Interviewer: A phenylalanine on a loop of the target, a Pseudomonas PAAR domain-containing protein, lies against both a strand and a helix of our 63-residue starting binder.

The target is: MNELLLSPYTNEVSAEYLRHLDDLYLEQRQLDGYSKEVVAWINRQKAHVQAHPPIAIYRVATEGSQTRNGGTIQQVSSSLTFTLDNGWKVRAAQKGDQVVYADGTTARIITAAGEANSNIALVGSRLSNGDEIINTLQRRFLIIVREGVPMAEDFLPALRLADVHRLHSNAMKENIQ

The starting binder is: KNKEIDIDEKGDKPKIDLEKYLNPDDPEERTLIKVYEAYYKGKFKGDDVLQLVAMYILKKIDQ

Backbone model:
Amino acid sequence: MNELLLSPYTNEVSAEYLRHLDDLYLEQRQLDGYSKEVVAWINRQKAHVQAHPPIAIYRVATEGSQTRNGGTIQQVSSSLTFTLDNGWKVRAAQKGDQVVYADGTTARIITAAGEANSNIALVGSRLSNGDEIINTLQRRFLIIVREGVPMAEDFLPALRLADVHRLHSNAMKENIQ
Amino acid sequence: KNKEIDIDEKGDKPKIDLEKYLNPDDPEERTLIKVYEAYYKGKFKGDDVLQLVAMYILKKIDQ
């Protein structure tokens, strides 16, 4: 396999990136032609994102995601796949899926997005051996942490607000390609 | 039954066969169908609606 095929994606994003996550809703101006249900839904999203700006993201982890200590997610079982720009198909990972190391040892993913999100694994998910998922091959799916909106009790270890500000302050203003 | 949802990262708006997974007689699922149709017809940019629908269906499949 060509290891230079794709640039992995991380949770480190610029403040500018965060500010533009909601442009879809905040720039929506014309609602004529939508059903009553769609209009109600859009207006509800607008109100929510106006009240609760983004402060961090967590991307969905996949087959081929790497960990801090050199592991790689393998043998994933979810029903969600991503077809990457190079034509490769990788499966989203979930709590309980395996990470494999070069020496053949393994670990399991033990924290994730929670049951409401099918226990999908995230960049930032912890492993049974204390390791952590640090990147992913897919770029489109992410969970947004918003000011004033607590995450579910079973979403990863909940980050304290100070920890989120530290991560946000350390974020590079560069895109990860 | 092993059903799968594929998200093509190159495509603007991947096609999800909503009738395969969602029941329009359920008010919540009917809203998702209508919102996704508006997204698919190009009225929205960004992936929020795609992700919302895909993750909802994933949860149904996992049950």

What kind of evidence do we have?

Designer: Every structure and binding outcome here is computed, and none is measured. That residue is the target's Phe141. Nearby, the binder's strand pairs with target residues 79 to 83, while its first helix meets the target's Trp41. Each candidate is compared with the reference, the best design so far.

Interviewer: Take Ile5 to Asn, Lys34 to His, Asp47 to Glu and Ala54 to Met. On the target, Ile5 touches Leu80, Lys34 pairs with Glu37, Asp47 with Arg140, and Ala54 meets Phe141. Would binding differ?

Designer: Yes, it is predicted to be far weaker. The binder adopts another pose, with Asn5 hydrogen-bonding to the target's Thr10 and Glu12. Losing a hydrophobic strand residue may contribute, but no change is isolated.

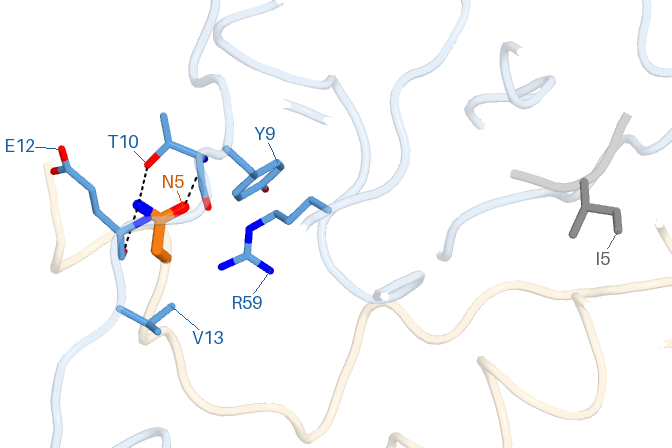
Ile5 to Asn near target Thr10, Glu12 and Arg59, with the old side chain gray, the new one orange and target residues blue. These views use one predicted model apiece and draw its polar contacts as dashes; the discussion ignores those that don't recur across predictions.

Interviewer: Next come Asp6 to Ser, Ile7 to Pro, Val35 to Leu and Leu52 to Ile. Asp6 and Ile7 bond to the target's Thr81 and Thr83; the others touch its Trp41. Does the fit improve?

Designer: No, predicted binding is much worse, and the binder has no reliable placement. Proline lacks the backbone hydrogen that strand pairing uses, making it a suspect among the four.

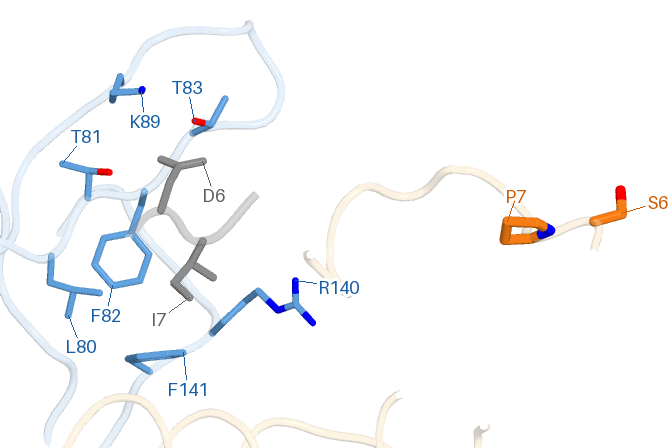
Ile7 to Pro and Asp6 to Ser, overlaid on the earlier pose beside target Thr81, Phe82 and Thr83.

Interviewer: Should I prioritize Lys45 to Pro with Asp62 to Asn? Lys45 grazes the target's Leu24, and Asp62 hydrogen-bonds to its Gln94.

Designer: Yes, predicted binding rises, and this becomes the reference. Pro45 rests against target Asp23 and Leu24, while Asn62 makes only faint contact. Proline may stiffen the binder's loop, though either change could be responsible.

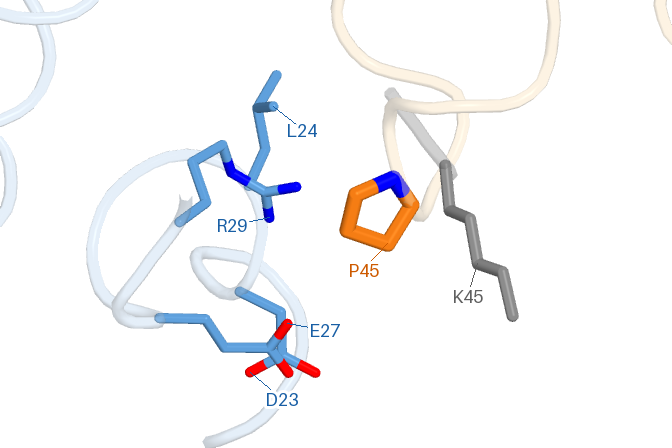
Lys45 to Pro near target Asp23 and Leu24.

Interviewer: Would Lys3 to Tyr with Asp8 to Tyr alter binding? Lys3's backbone bonds to the target's Ser79, and Asp8 skims its Thr83 and Arg140.

Designer: Yes, it is expected to weaken. Tyr8 gains contact with target Thr83, but position 3 loses its bond, as does binder Asp12 with target Arg140. The rings may disturb neighbouring backbone contacts.

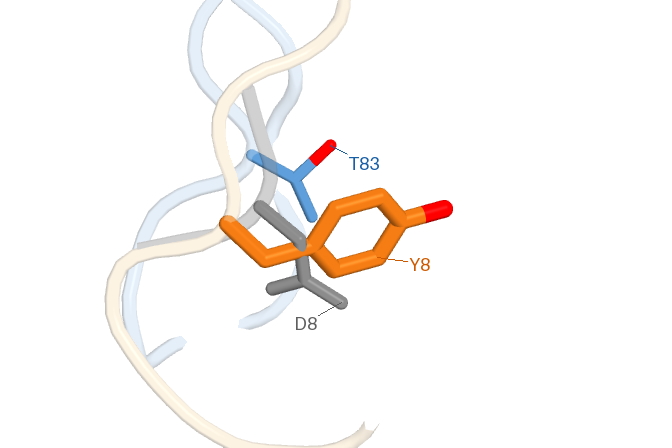
Asp8 to Tyr beside target Thr83.

Interviewer: Lys43, in the loop between the binder's helices, touches the target's Tyr34 and bonds through its backbone to Arg29 there. Does Lys43 to Leu improve complementarity?

Designer: Yes, modelled binding improves, so we carry it forward. Leu43 nestles against target Leu26, Gln30 and Tyr34. This largely hydrophobic patch probably suits an uncharged side chain better.

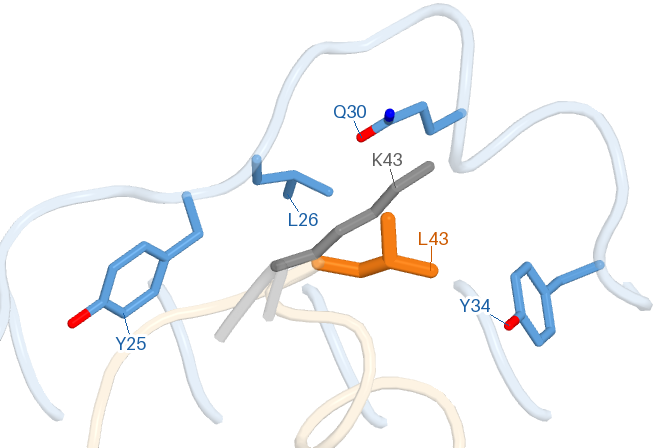
Lys43 to Leu among target Leu26, Gln30 and Tyr34, with the old binder overlaid on the new pose.

Interviewer: Ala38, on the first helix, also touches the target's Tyr34. Is Ala38 to Arg worth prioritizing?

Designer: Not by itself; predicted binding falls sharply. Arg38 still meets Tyr34, while binder Gln51 loses its hydrogen bond to target Asn117. The long side chain may fit poorly among these particular neighbours, but the contacts leave that uncertain.

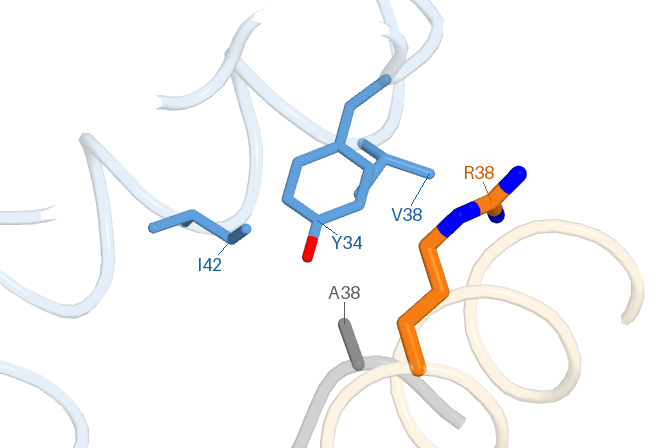
Ala38 to Arg near target Tyr34, Val38 and Ile42.

Interviewer: Consider Glu9 to Asp, Leu43 to Ser, Phe44 to Tyr and Asp48 to Asn. On the target, Glu9 bonds to the backbone of Arg139 and Arg140, Leu43 covers Tyr34, Phe44 touches Ile42, and Asp48 pairs with Arg146. Any difference?

Designer: Yes, computed binding is far weaker. Asp9 forms a salt bridge with target Arg140 but loses those side-chain bonds to the backbone. Ser43 makes no lasting contact, Tyr44 very little, and Asn48 trades its salt bridge for target Tyr25. Any of these losses could matter.

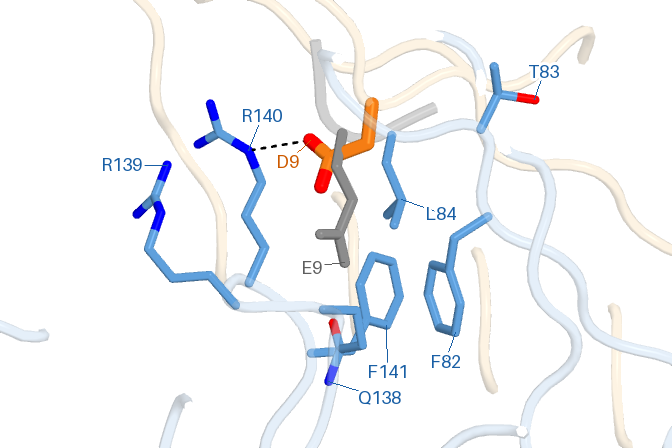
Glu9 to Asp near target Thr83, Arg139 and Arg140.

Interviewer: Now Ala38 to Arg, Phe44 to Val, Asp48 to Ile and Gln51 to Trp. The first three have the contacts we have covered, and Gln51, on the second helix, meets the target's Asn117, Phe141 and Ile143. Is the fit better?

Designer: Yes, binding is predicted to improve, and all four enter the reference. Trp51 keeps those neighbours and adds target Val60, Ile120 and Leu142, whose backbone it hydrogen-bonds. Arg38 now lies against target Val38 and Trp41, Val44 meets target Trp41, Ile42 and Gln45, and Ile48 has no persistent partner. Arginine's effect seems to depend on its surroundings, perhaps the smaller residue at 44. No single change can take the credit.

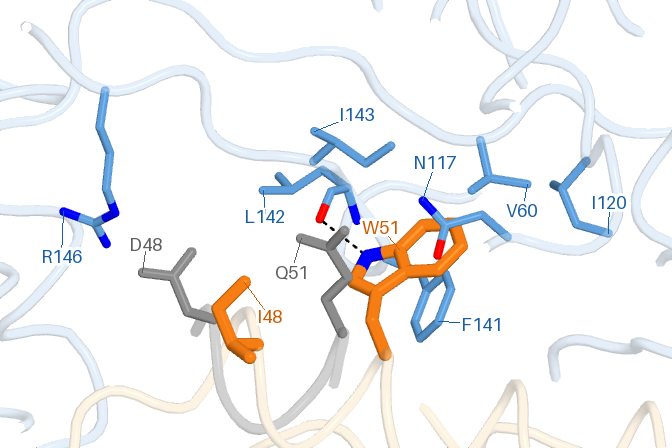
Gln51 to Trp and Asp48 to Ile, with target Val60, Ile120, Phe141 and Arg146.

Interviewer: Should I favor Ile5 to Val with Pro14 to Glu? Ile5 sits against the target's Leu80, and Pro14 against its Tyr25 and Arg140.

Designer: No, expected binding drops steeply, with no dependable pose. Valine offers less hydrophobic surface and glutamate removes the loop's rigid ring; either might be costly.

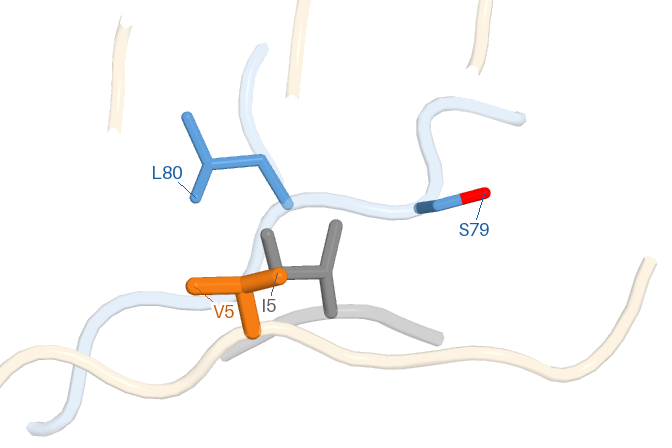
Ile5 to Val beside target Ser79 and Leu80.

Interviewer: Leu50 rests on the target's Phe141. Would Leu50 to Gly change binding?

Designer: Yes, the prediction is much weaker binding. Gly50 hardly reaches the ring. It removes hydrophobic cover and probably destabilizes the second helix too.

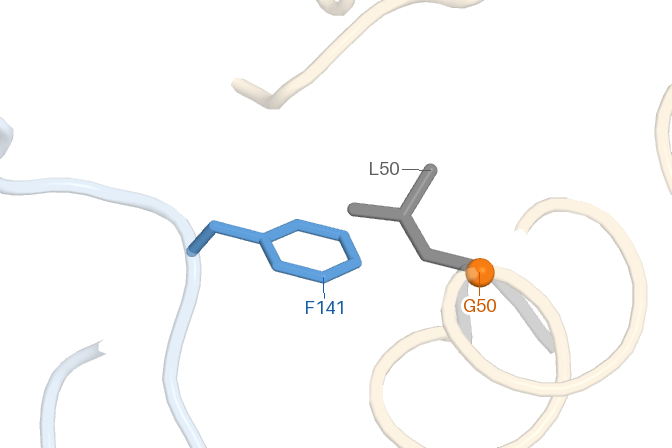
Leu50 to Gly beside target Phe141.

Interviewer: Glu9 touches the target's Phe82 and Arg140 and bonds to the backbone of its Thr83 and Arg139. Does Glu9 to Arg make a better match?

Designer: No, modelled binding worsens greatly, and the pose becomes uncertain. Arginine brings positive charge toward two target arginines and cannot accept hydrogen bonds as glutamate does. With the earlier aspartate candidate, that suggests both charge and reach may matter.

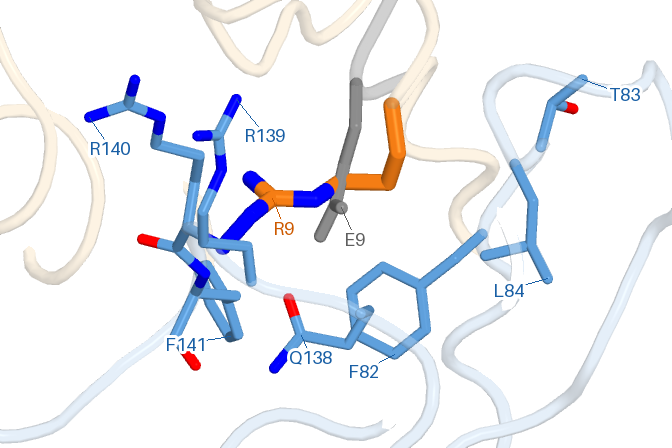
Glu9 to Arg near target Phe82, Arg139 and Arg140.

Interviewer: Glu4 forms salt bridges with the target's Lys89 and Arg91. Does Glu4 to Ile deserve priority?

Designer: No, predicted binding falls heavily, and no trustworthy arrangement emerges. Isoleucine cannot pair with those charges, which likely help position the binder's strand.

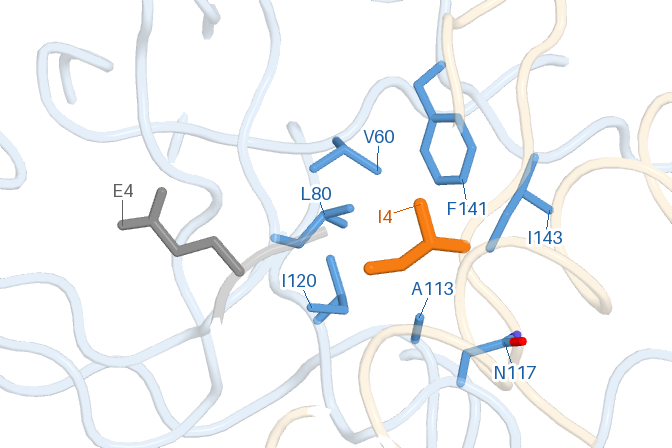
Glu4 to Ile, overlaid on the earlier pose, with target Val60, Leu80 and Phe141 among the residues drawn.

Interviewer: Trp51 fills the patch around the target's Val60, Ile120 and Phe141. Would Trp51 to Leu bind differently?

Designer: No, essentially the same in the prediction, so tryptophan stays. Leu51 retains target Asn117, Phe141 and Ile143, while binder Met55 and Leu58 gain contacts nearby, possibly compensating. The large ring and its hydrogen bond appear dispensable.

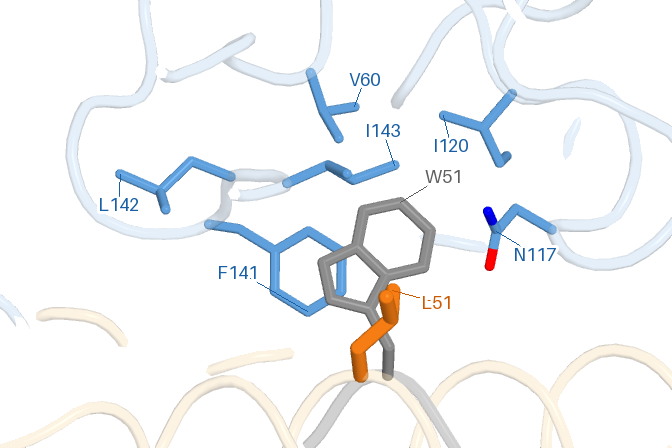
Trp51 to Leu among target Asn117, Phe141 and Ile143.

Interviewer: Leu58, late in the second helix, touches the target's Ser79 and Leu80. Does Leu58 to Phe improve the fit?

Designer: No, computed binding is about unchanged, and we keep leucine. Phe58 also reaches target Ser78, Ser118 and Ile120, so there seems to be room for a ring but little reward.

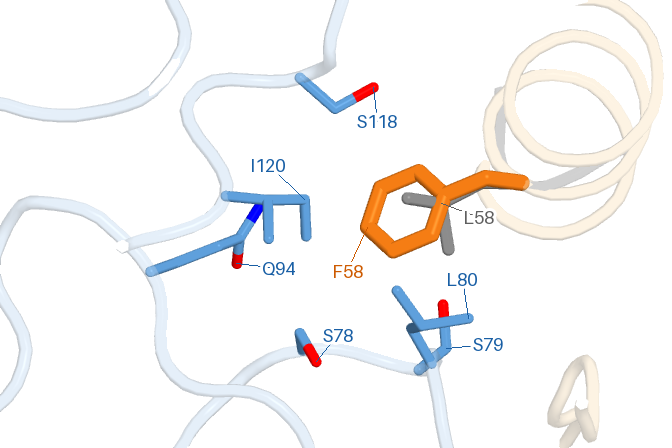
Leu58 to Phe near target Ser79, Leu80 and Ile120.

Interviewer: Gly42 makes a backbone hydrogen bond with the target's Glu27. Should I prioritize Gly42 to Ile?

Designer: No, predicted binding falls. The new side chain touches target Tyr25 and Ile42, but the backbone bond goes, along with binder Lys13's contacts to target Tyr25 and Glu27. Glycine probably allows a turn that a branched residue resists.

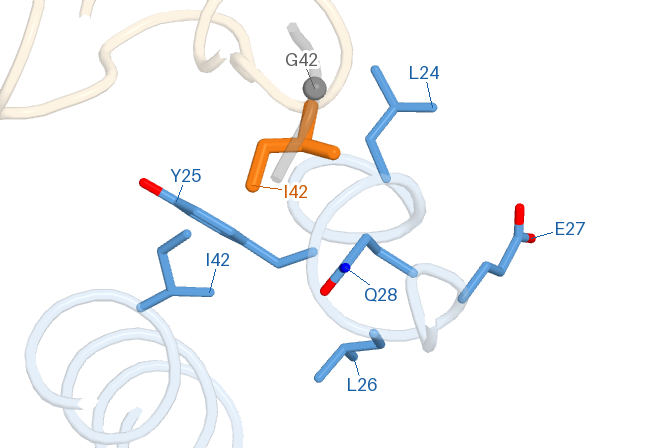
Gly42 to Ile near target Tyr25, Glu27 and Ile42.

Interviewer: Would Arg38 to Lys with Trp51 to Ile make a difference? Arg38 lies on the target's Val38 and Trp41, and Trp51 beside its Phe141.

Designer: Yes, binding is expected to be far weaker, with no credible pose. Since leucine is tolerated at 51, size alone is an unlikely explanation. Isoleucine's branching near the backbone may suit the helix poorly, or lysine may lack arginine's flat surface against Trp41.

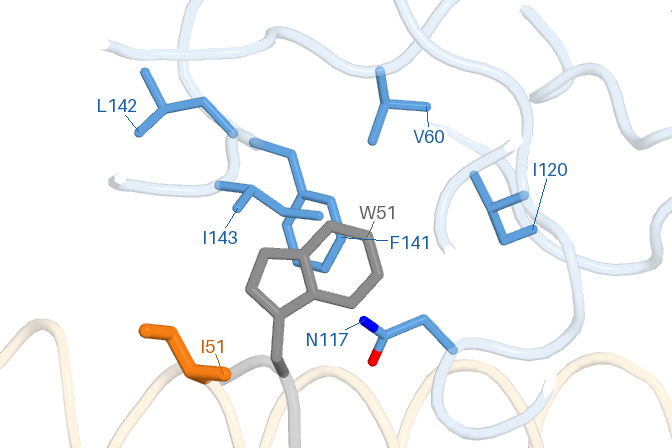
Trp51 to Ile, overlaid on the earlier pose among target Val60, Ile120 and Phe141.

Interviewer: Gly11's backbone bonds to the target's Arg140. Does Gly11 to Arg improve complementarity?

Designer: No, modelled binding is much worse. Arg11 only brushes Arg140, and binder Pro14 loses target Tyr25. Lost loop flexibility or charge repulsion could explain it.

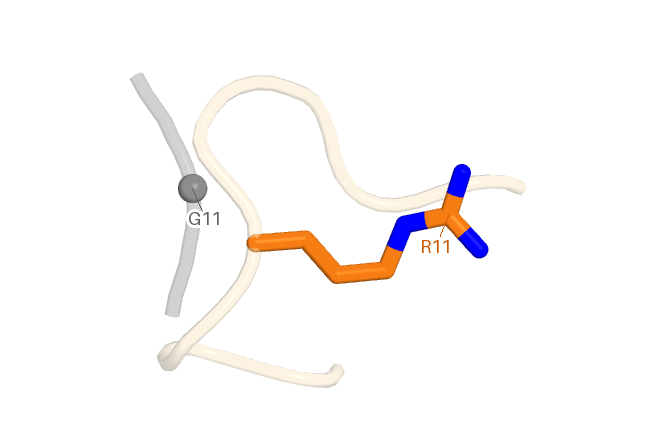
Gly11 to Arg, with no target residue close enough to be drawn.

Interviewer: Which design comes out best overall?

Designer: The reference carrying Arg38, Leu43, Val44, Pro45, Ile48, Trp51 and Asn62. It is predicted to bind far better than the start, with a confidently modelled interface.

Its sequence is: KNKEIDIDEKGDKPKIDLEKYLNPDDPEERTLIKVYERYYKGLVPGDIVLWLVAMYILKKINQ

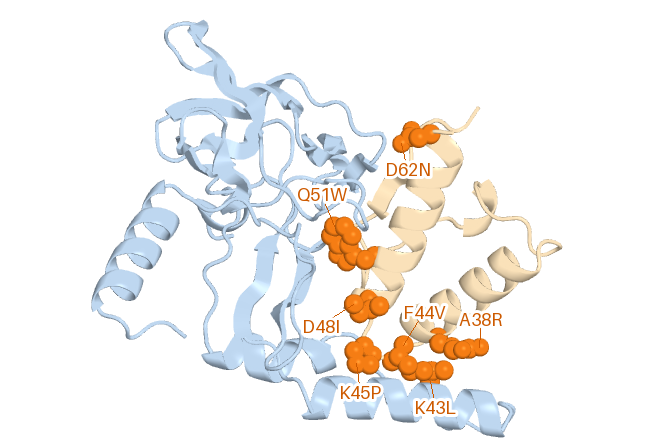
The final complex, target pale blue and binder pale orange, with side chains that differ from the start as orange spheres.

Interviewer: So what does this target want from a binder?

Designer: The predictions favor a strand paired with the target's Ser79 to Thr83, with hydrophobic Ile5 and Ile7 facing its Leu80 and Phe82. Acidic residues flank that strand: Glu4 for the target's Lys89 and Arg91, and Glu9 for its loop at Arg139 and Arg140.

They favor hydrophobic cover for the target's Phe141, from binder Leu50 and either tryptophan or leucine at 51, while 58 accepts leucine or phenylalanine. Between the helices, they favor leucine at 43 against the target's Tyr34. Val44 and Pro45 are supported only alongside other changes, and Arg38 is harmful when added alone.

They argue against removing the acid at 4, reversing the charge at 9, stripping the side chain from 50, or putting bulky residues in place of Gly11 and Gly42, whose backbones bond to the target.